Researcher: The chemical problem at this site is a mixed surface. The target, a thiol-disulfide oxidoreductase from a Paracoccaceae bacterium, offers a greasy, aromatic-rich patch on its helices, with acidic and basic side chains set among the oily ones. A binder has to cover the grease without stranding the charges. The binder here is an 88-residue helical minibinder.
Target sequence: MEKKLEIIYNENCPVCRFEINHYKTYAAKKNLSIKFIDLNNVDLKKWNLTKDKAAQRLYAFDQGKKYEGVSAFNILWSKMPRYKFLAFIVQIPILNKASNITYDKILAPIIYKMHLKRELKKSINAKATR
Starting binder sequence: SALANFLFKFFKRLVKDFKENADSMSDEELNESAMFLTPIFRVLQFQSGALGLTPEMLKEMMEDMEEVVELVEEIKEEQEKERKKKNN

Predicted complex (target, then binder):
Amino acid sequence: MEKKLEIIYNENCPVCRFEINHYKTYAAKKNLSIKFIDLNNVDLKKWNLTKDKAAQRLYAFDQGKKYEGVSAFNILWSKMPRYKFLAFIVQIPILNKASNITYDKILAPIIYKMHLKRELKKSINAKATR
Amino acid sequence: SALANFLFKFFKRLVKDFKENADSMSDEELNESAMFLTPIFRVLQFQSGALGLTPEMLKEMMEDMEEVVELVEEIKEEQEKERKKKNN
């Protein structure tokens, strides 16, 4: 049974949307087996994720293994020939796991707070166009 | 840290240059320029502990990236509206 690399991302995060849509276009042109899944349009139970967790960082599932945050980007970049160089850069031994965990813990709440602000703004704009 | 401050200011300069030139770019130039910034941001984000970047610096850089992407989307929307007005 073939298992594709699956990427769970947040389409309502502007940076994430722009970045992932670029990767979608690239993967399609190169016929790469990568599935991109918008957390807002699916039941996340299959991946044992809540919407809150999935909105805080990128998740990847490859060969039954779960990757999150830096590791998820790393596995995604490693599957795309143009972007493999980025995977090497982030694996350089100067990585400090404790510091990266600390920043992910700080950044994830900020990303989620920005997500909620964007959802509120969209709701207001939709009402304004009536 | 002197390195952290340099990288932060360098990133801020790249964002400033993008914003100053965005209105004169085509759709392809906008996408390519914004996608040039995105990997730089991700590397700085993921290496922040080793580079000495503070949480405050990272917050500003994330906000800068969101502004870059939103500016791209705004310019493309305005160009679409102008095309429709001229065709009518």
What holds the two together at the start?

Modeller: Structures and outcomes here are all computed, not measured, so any effect on binding is a prediction that may be wrong. In the starting model, the binder's helices 2 and 3 do the work. On helix 2, A34 and M35 cover target F18, F46 sits among target V70, F73, W77 and V90, and R42 pairs with target E19 while lying against F73 and W77. On helix 3, V69 covers target P14, V15 and F18, and E73 pairs with target R17.

Researcher: Round 1 takes two helix 3 residues: P55→E + E66→Q. P55 touches target I106, and E66 lies against target V15 and M114. What happens?

Modeller: No real change in binding is predicted, so the starting design remains the current lead. E55 loses the I106 contact, while Q66 keeps V15 but not M114. These edge contacts may simply matter little, since removing a charge at 66 and a greasy ring at 55 costs nothing visible.

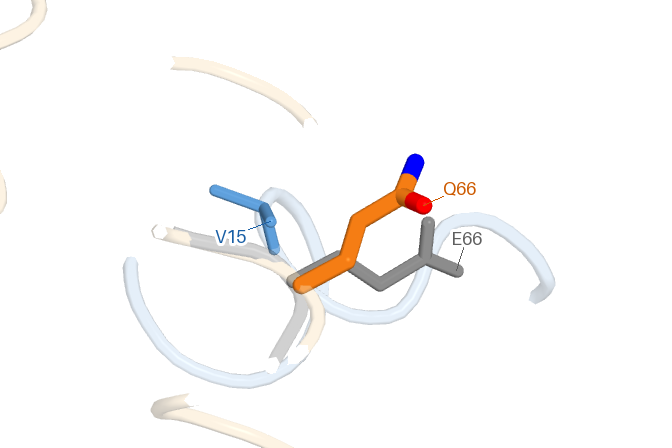
Binder edit E66→Q beside target V15, with the old side chain in gray, the new one in orange and the target in blue. Only one of the repeated predictions is pictured each time, with dashes for its possible hydrogen bonds; the discussion ignores those that don't recur across predictions.

Researcher: Round 2 is R42→F + Q45→Y + K59→L + E70→D. R42 holds target E19, Q45 and K59 touch target L107 and I110, and E70 only grazes the target. Does more grease help?

Modeller: This variant is expected to be a far weaker binder, and the current lead stands. The model finds no reliable placement for it, so its new contacts can't be read. Losing the positive charge opposite E19 is a plausible contributor, but four edits came together and none can be singled out.

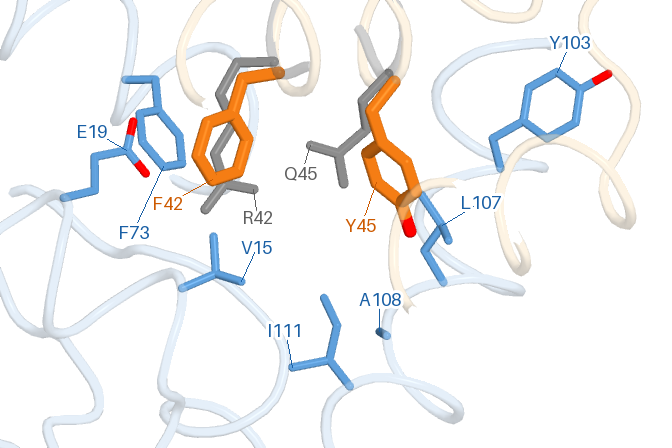
Binder edits R42→F and Q45→Y, laid onto the earlier pose near target E19, F73 and L107.

Researcher: Round 3 changes neighbors on helix 2: T38→V + P39→L. T38 rests on target E19, and P39 on target L86.

Modeller: The pair is predicted to improve binding by a wide margin, and both edits carry forward. V38 keeps E19 and adds target F18; L39 keeps L86 and adds Y83. The likely reason is that both new side chains offer more oily surface to a greasy part of the target. The round can't divide the gain between them.

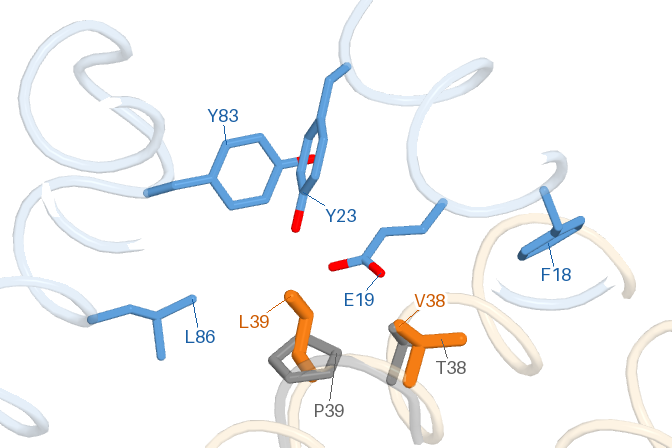
Binder edits T38→V and P39→L beside target F18, E19, Y83 and L86.

Researcher: Round 4, on that new lead, is N31→F + R42→K + A50→E + E73→I. N31 grazes target F18, A50 grazes P93, and R42 and E73 hold the two salt bridges, to target E19 and R17.

Modeller: Binding is predicted to be impaired severely, so the current lead is unchanged. F31 does gain a firm contact with F18, and K42 keeps both its salt bridge and its place on F73 and W77. I73, however, can't pair with R17. That lost charge pairing is the clearest defect in the contacts, though the other edits may share the blame.

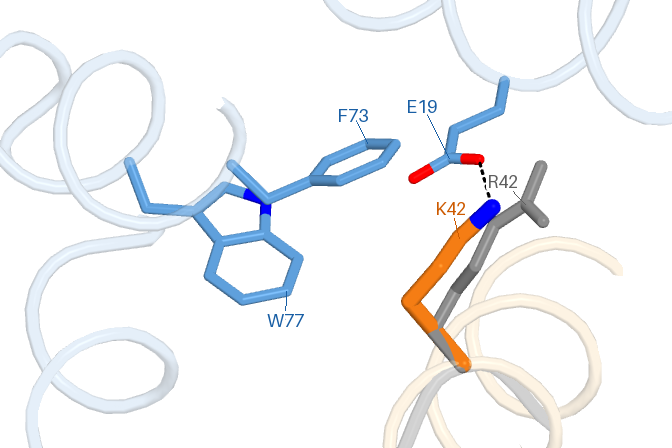
Binder edit R42→K beside target E19, F73 and W77.

Researcher: Round 5 puts two large rings on helix 2: A34→F + V38→F. A34 sits on target F18, and V38 on F18 and E19.

Modeller: A much weaker binder is expected, and neither edit is kept. F34 still meets F18, but F38 swaps F18 for target V15, and M35 loses its own hold on F18. Two bulky rings may be too large for this close-packed stretch; which one does more harm is unclear.

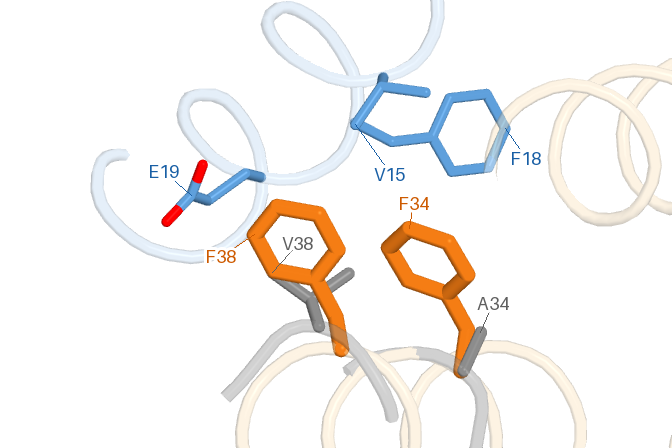
Binder edits A34→F and V38→F beside target V15, F18 and E19.

Researcher: Round 6 is N31→D + F46→L + Q79→R. N31 grazes target F18, F46 fills the space around V70, F73, W77 and V90, and Q79 touches nothing.

Modeller: The trio is predicted to improve binding, and it becomes part of the current lead. D31 now rests on target H22. L46 gives up V90 but keeps V70, F73 and W77, while R79 still touches nothing. The aspartate may suit the neighborhood of a histidine, which can carry positive charge, but the gain belongs to the set.

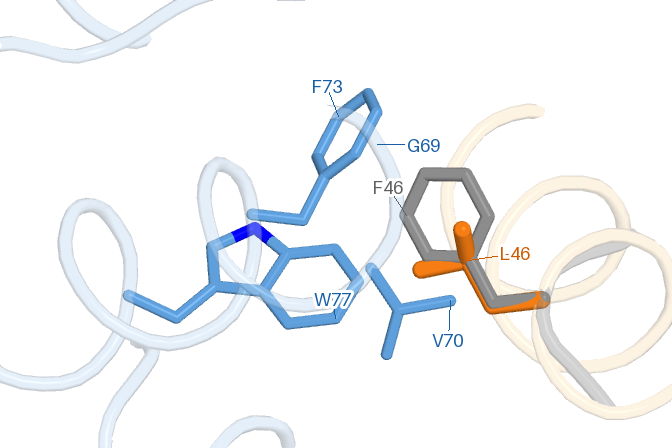
Binder edit F46→L beside target V70, F73 and W77.

Researcher: Round 7 brings the ring back at 46 and adds another: L46→F + Q47→Y. Q47 only grazes target V90.

Modeller: The double edit is predicted to impair binding, and the current lead holds. That happens despite added contacts: F46 regains V90, and Y47 lies on I89 and V90 and hydrogen-bonds to their backbone. The contacts don't explain the loss. Crowding by two large rings is one possibility.

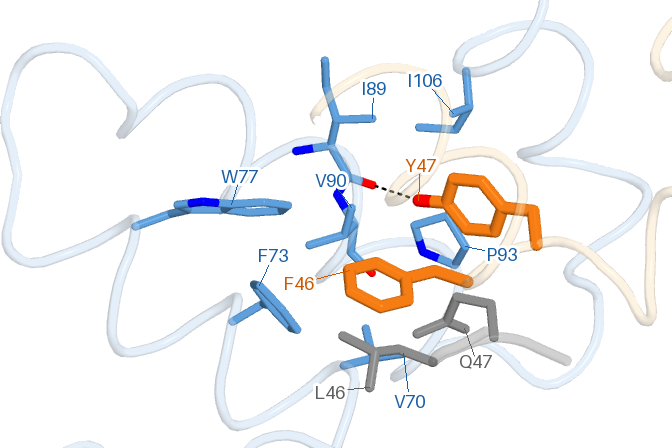
Binder edits L46→F and Q47→Y near target V70, F73, W77, I89 and V90.

Researcher: Round 8 is A22→L + S48→K + K59→E. In the current lead, none of these has a steady target contact.

Modeller: Predicted binding is essentially level, so the lead does not change. All three positions remain clear of the target, and R42 merely loses some packing against E19. With no direct contacts at stake, a flat result is unsurprising.

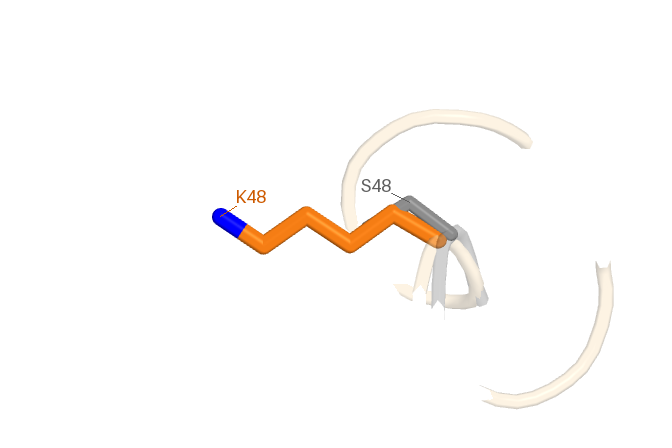
Binder edit S48→K, with no target residue close enough to be drawn.

Researcher: Round 9 is L14→N + M35→Y + V69→H. L14 is off the interface. M35 reaches target F18, E19, H22, Y23 and Y83, and V69 covers P14, V15 and F18.

Modeller: Binding is expected to be far weaker, and the current lead survives. Y35 gains a hydrogen bond to Y83 but drops E19. H69 only grazes the target, and E73 loses its salt bridge with R17. Replacing an oily valine with a more polar ring probably suits the greasy spot under 69 poorly, though M35→Y may also contribute.

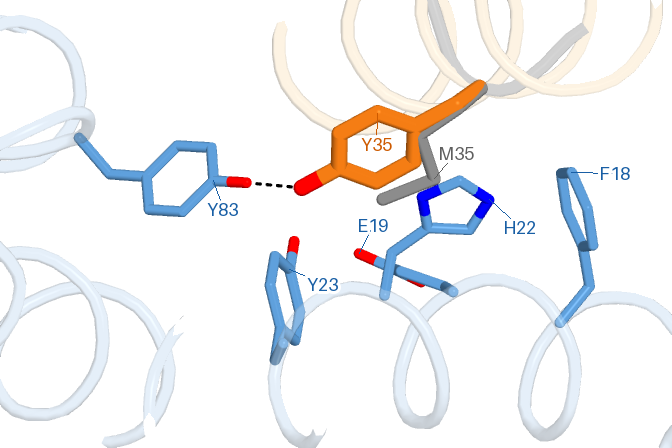
Binder edit M35→Y beside target F18, E19, H22, Y23 and Y83.

Researcher: Round 10 is S24→A + M65→F. S24 faces away from the target; M65, on helix 3, lies on target V15.

Modeller: A much weaker binder is predicted, leaving the current lead in place. F65 barely meets V15, and A24 touches nothing. The rigid ring may fit less well than flexible methionine, which would point to 65, but the round doesn't test the edits separately.

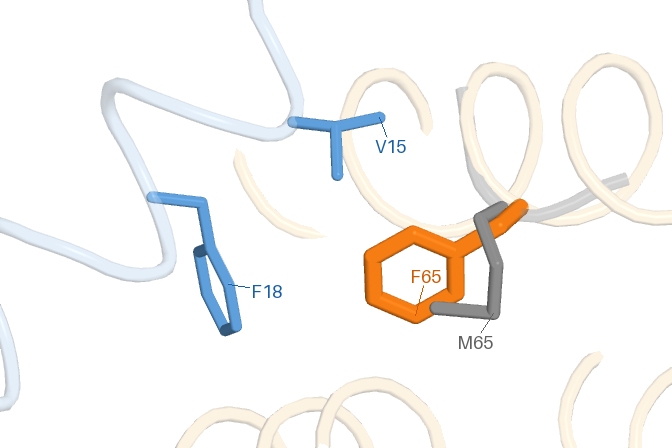
Binder edit M65→F beside target V15 and F18.

Researcher: Round 11 is F36→L + I40→R, two helix 2 positions without steady target contacts.

Modeller: No meaningful difference in binding is predicted, and the edits are not carried forward. Both new side chains just graze target I111. Such marginal contact gives little reason to expect a shift either way.

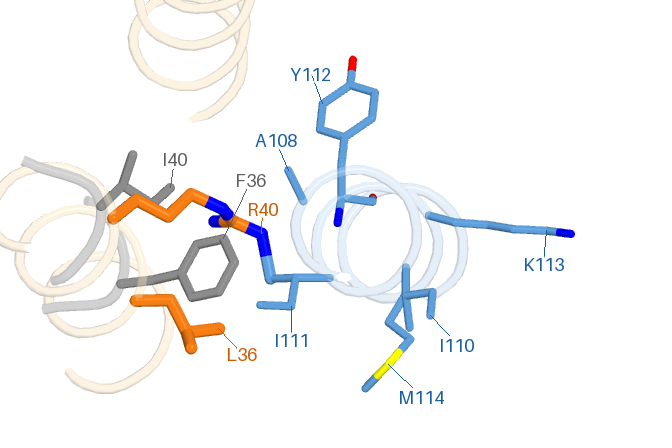
Binder edits F36→L and I40→R near target I110 and I111.

Researcher: Round 12 is F6→H + L7→V + L14→Y + V38→L. The first three are on helix 1, away from the target; V38 sits on target F18 and E19.

Modeller: The variant is predicted to bind about as well as the current lead, which stays. L38 keeps F18 and E19 and adds V15. Valine and leucine are both oily and moderate in size, so this position may accept either, with the caveat that the other edits could mask a small effect.

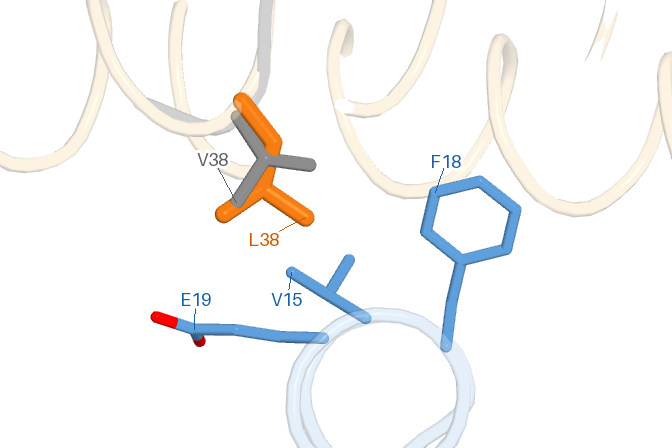
Binder edit V38→L beside target V15, F18 and E19.

Researcher: Round 13 is N21→D + E32→G, neither in steady contact with the target.

Modeller: Binding is predicted to stay about where it is, and so does the lead. Neither new residue gains a contact, so the interface offers nothing to explain beyond that.

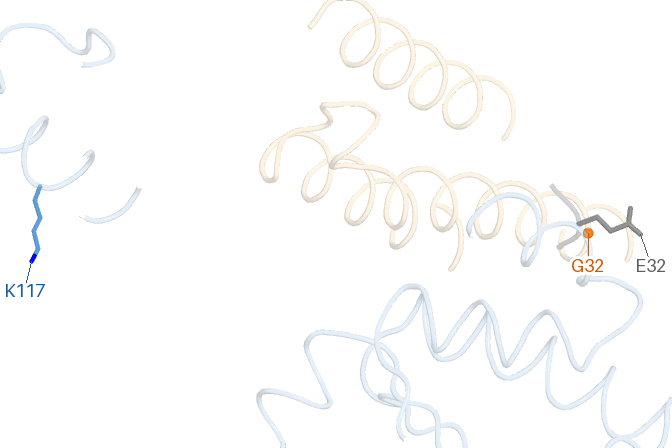
Binder edit E32→G, with target K117 drawn nearby.

Researcher: Round 14 is F6→E + L39→I + M62→L. F6 is remote, L39 rests on target Y83 and L86, and M62 on V15.

Modeller: This one comes out roughly even in predicted strength, so the current lead is retained. I39 keeps both of its partners, while L62 only grazes V15. Isoleucine is as oily as leucine and similar in size, which probably explains the tolerance at 39.

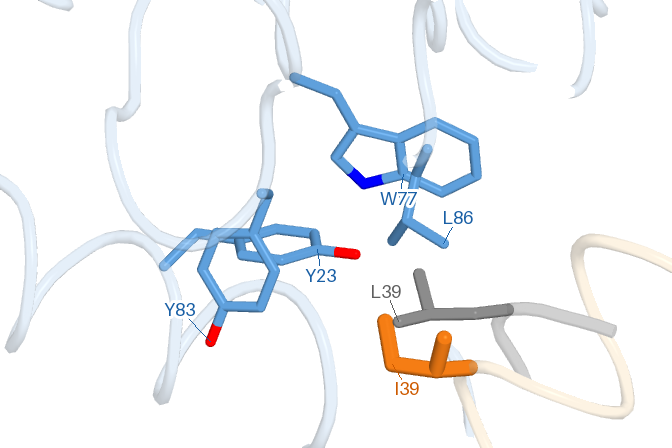
Binder edit L39→I beside target Y83 and L86.

Researcher: Round 15 returns to two contact positions: F6→L + M35→F + V69→S. M35 spans target F18, E19, H22, Y23 and Y83; V69 covers P14, V15 and F18.

Modeller: The combination is expected to be a weaker binder, and the current lead stays. F35 keeps every partner M35 had. S69 keeps P14 and F18 and hydrogen-bonds to the backbone of V15, but it is smaller and more polar than valine. That loss of oily surface may matter, though F35 can't be cleared.

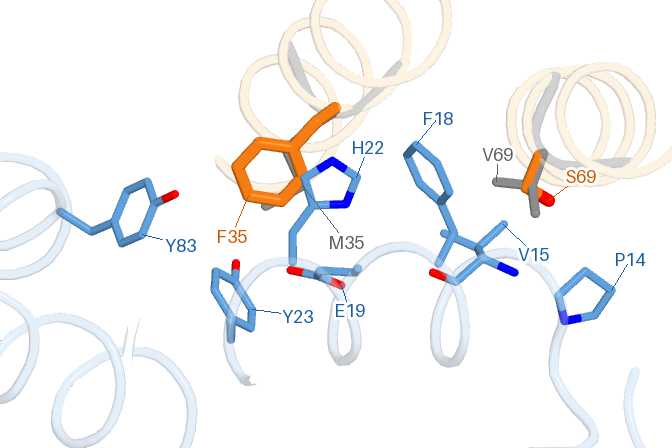
Binder edits M35→F and V69→S near target P14, V15, F18, H22 and Y83.

Researcher: Round 16 is A22→L + Q45→E + A50→V + L58→V. None has a steady target contact in the current lead.

Modeller: The set is predicted to improve binding, and all four edits carry forward. None gains a steady contact of its own. V38 picks up target V15, while R42 loses some packing on E19. These small changes don't clearly account for the gain, and no single edit can claim it.

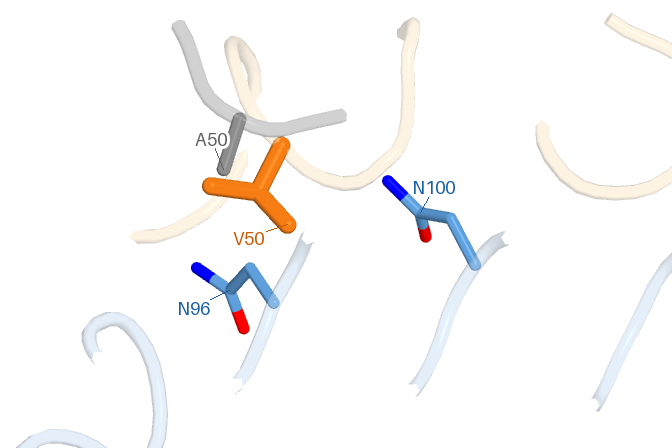
Binder edit A50→V, with target N96 and N100 drawn nearby.

Researcher: Round 17 is V38→D + L39→V + V69→E. V38 sits on target V15, F18 and E19, L39 on Y23, Y83 and L86, and V69 on P14, V15 and F18.

Modeller: Binding is predicted to be much weaker, and the current lead stands. The model can't place this variant reliably, so there are no new contacts to trust. Two acids replacing oily residues over a greasy surface, with D38 also near the like-charged E19, are the likely trouble.

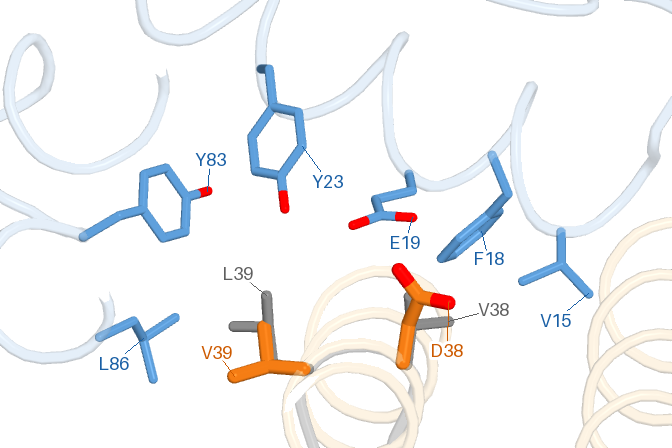
Binder edits V38→D and L39→V, laid onto the earlier pose near target F18, E19, Y83 and L86.

Researcher: Round 18 is D31→Y + L39→A + Q47→F. D31 grazes target F18 and H22, L39 rests on Y23, Y83 and L86, and Q47 grazes V70, V90 and P93.

Modeller: A far weaker binder is expected, and the edits are dropped. Y31 packs on F18 and H22 and hydrogen-bonds to H22, and F47 lies on I89 and V90. Meanwhile A39 barely reaches L86. The small alanine leaves much of the oily contact at 39 unfilled, a likely cost that the new rings don't appear to repay.

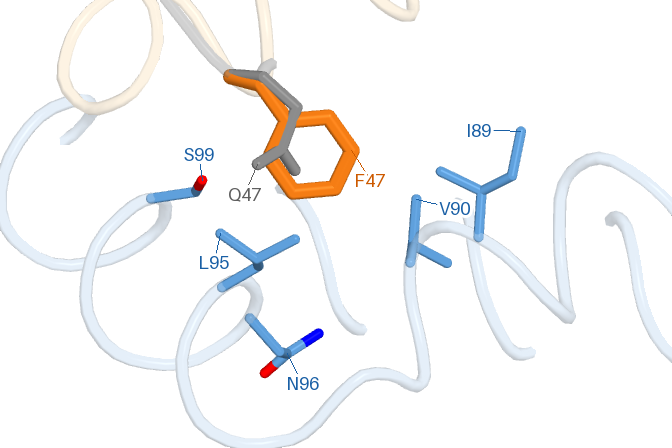
Binder edit Q47→F beside target I89 and V90.

Researcher: Which design leads overall?

Modeller: The one from round 16, predicted to be a much stronger binder than the start.
Final binder sequence: SALANFLFKFFKRLVKDFKENLDSMSDEELDESAMFLVLIFRVLELQSGVLGLTPEMVKEMMEDMEEVVELVEEIKEEREKERKKKNN

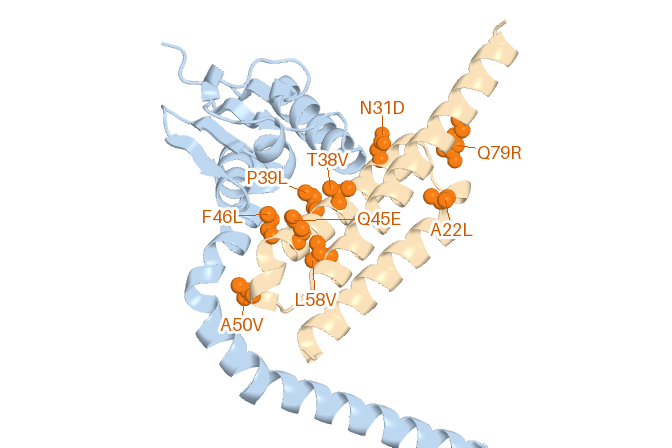
The whole final complex, target in pale blue and binder in pale orange, with side chains that differ from the start as orange spheres.

Researcher: So what does this target want from a binder?

Modeller: The predictions favor an oily helix 2 face of moderate size. At 38, valine or leucine serves over target V15, F18 and E19; phenylalanine and aspartate appear only in much weaker sets. At 39, leucine or isoleucine suits Y83 and L86, while alanine and valine appear in failing combinations. Leucine at 46 looks preferable to phenylalanine against V70, F73 and W77, though both comparisons include other edits.

On helix 3, the predictions favor keeping valine at 69 over P14, V15 and F18: histidine, serine and glutamate all come with losses. Methionine is the safer choice at 65, and at 35, where tyrosine and phenylalanine both sit in weaker sets.

For charge, they favor keeping R42 opposite target E19 and E73 opposite R17, although neither is tested alone. What to avoid is acid or lost bulk in the oily core, and extra rings added just to gain contacts: at 31, 34 and 47 they appear only in weaker variants, always with other edits.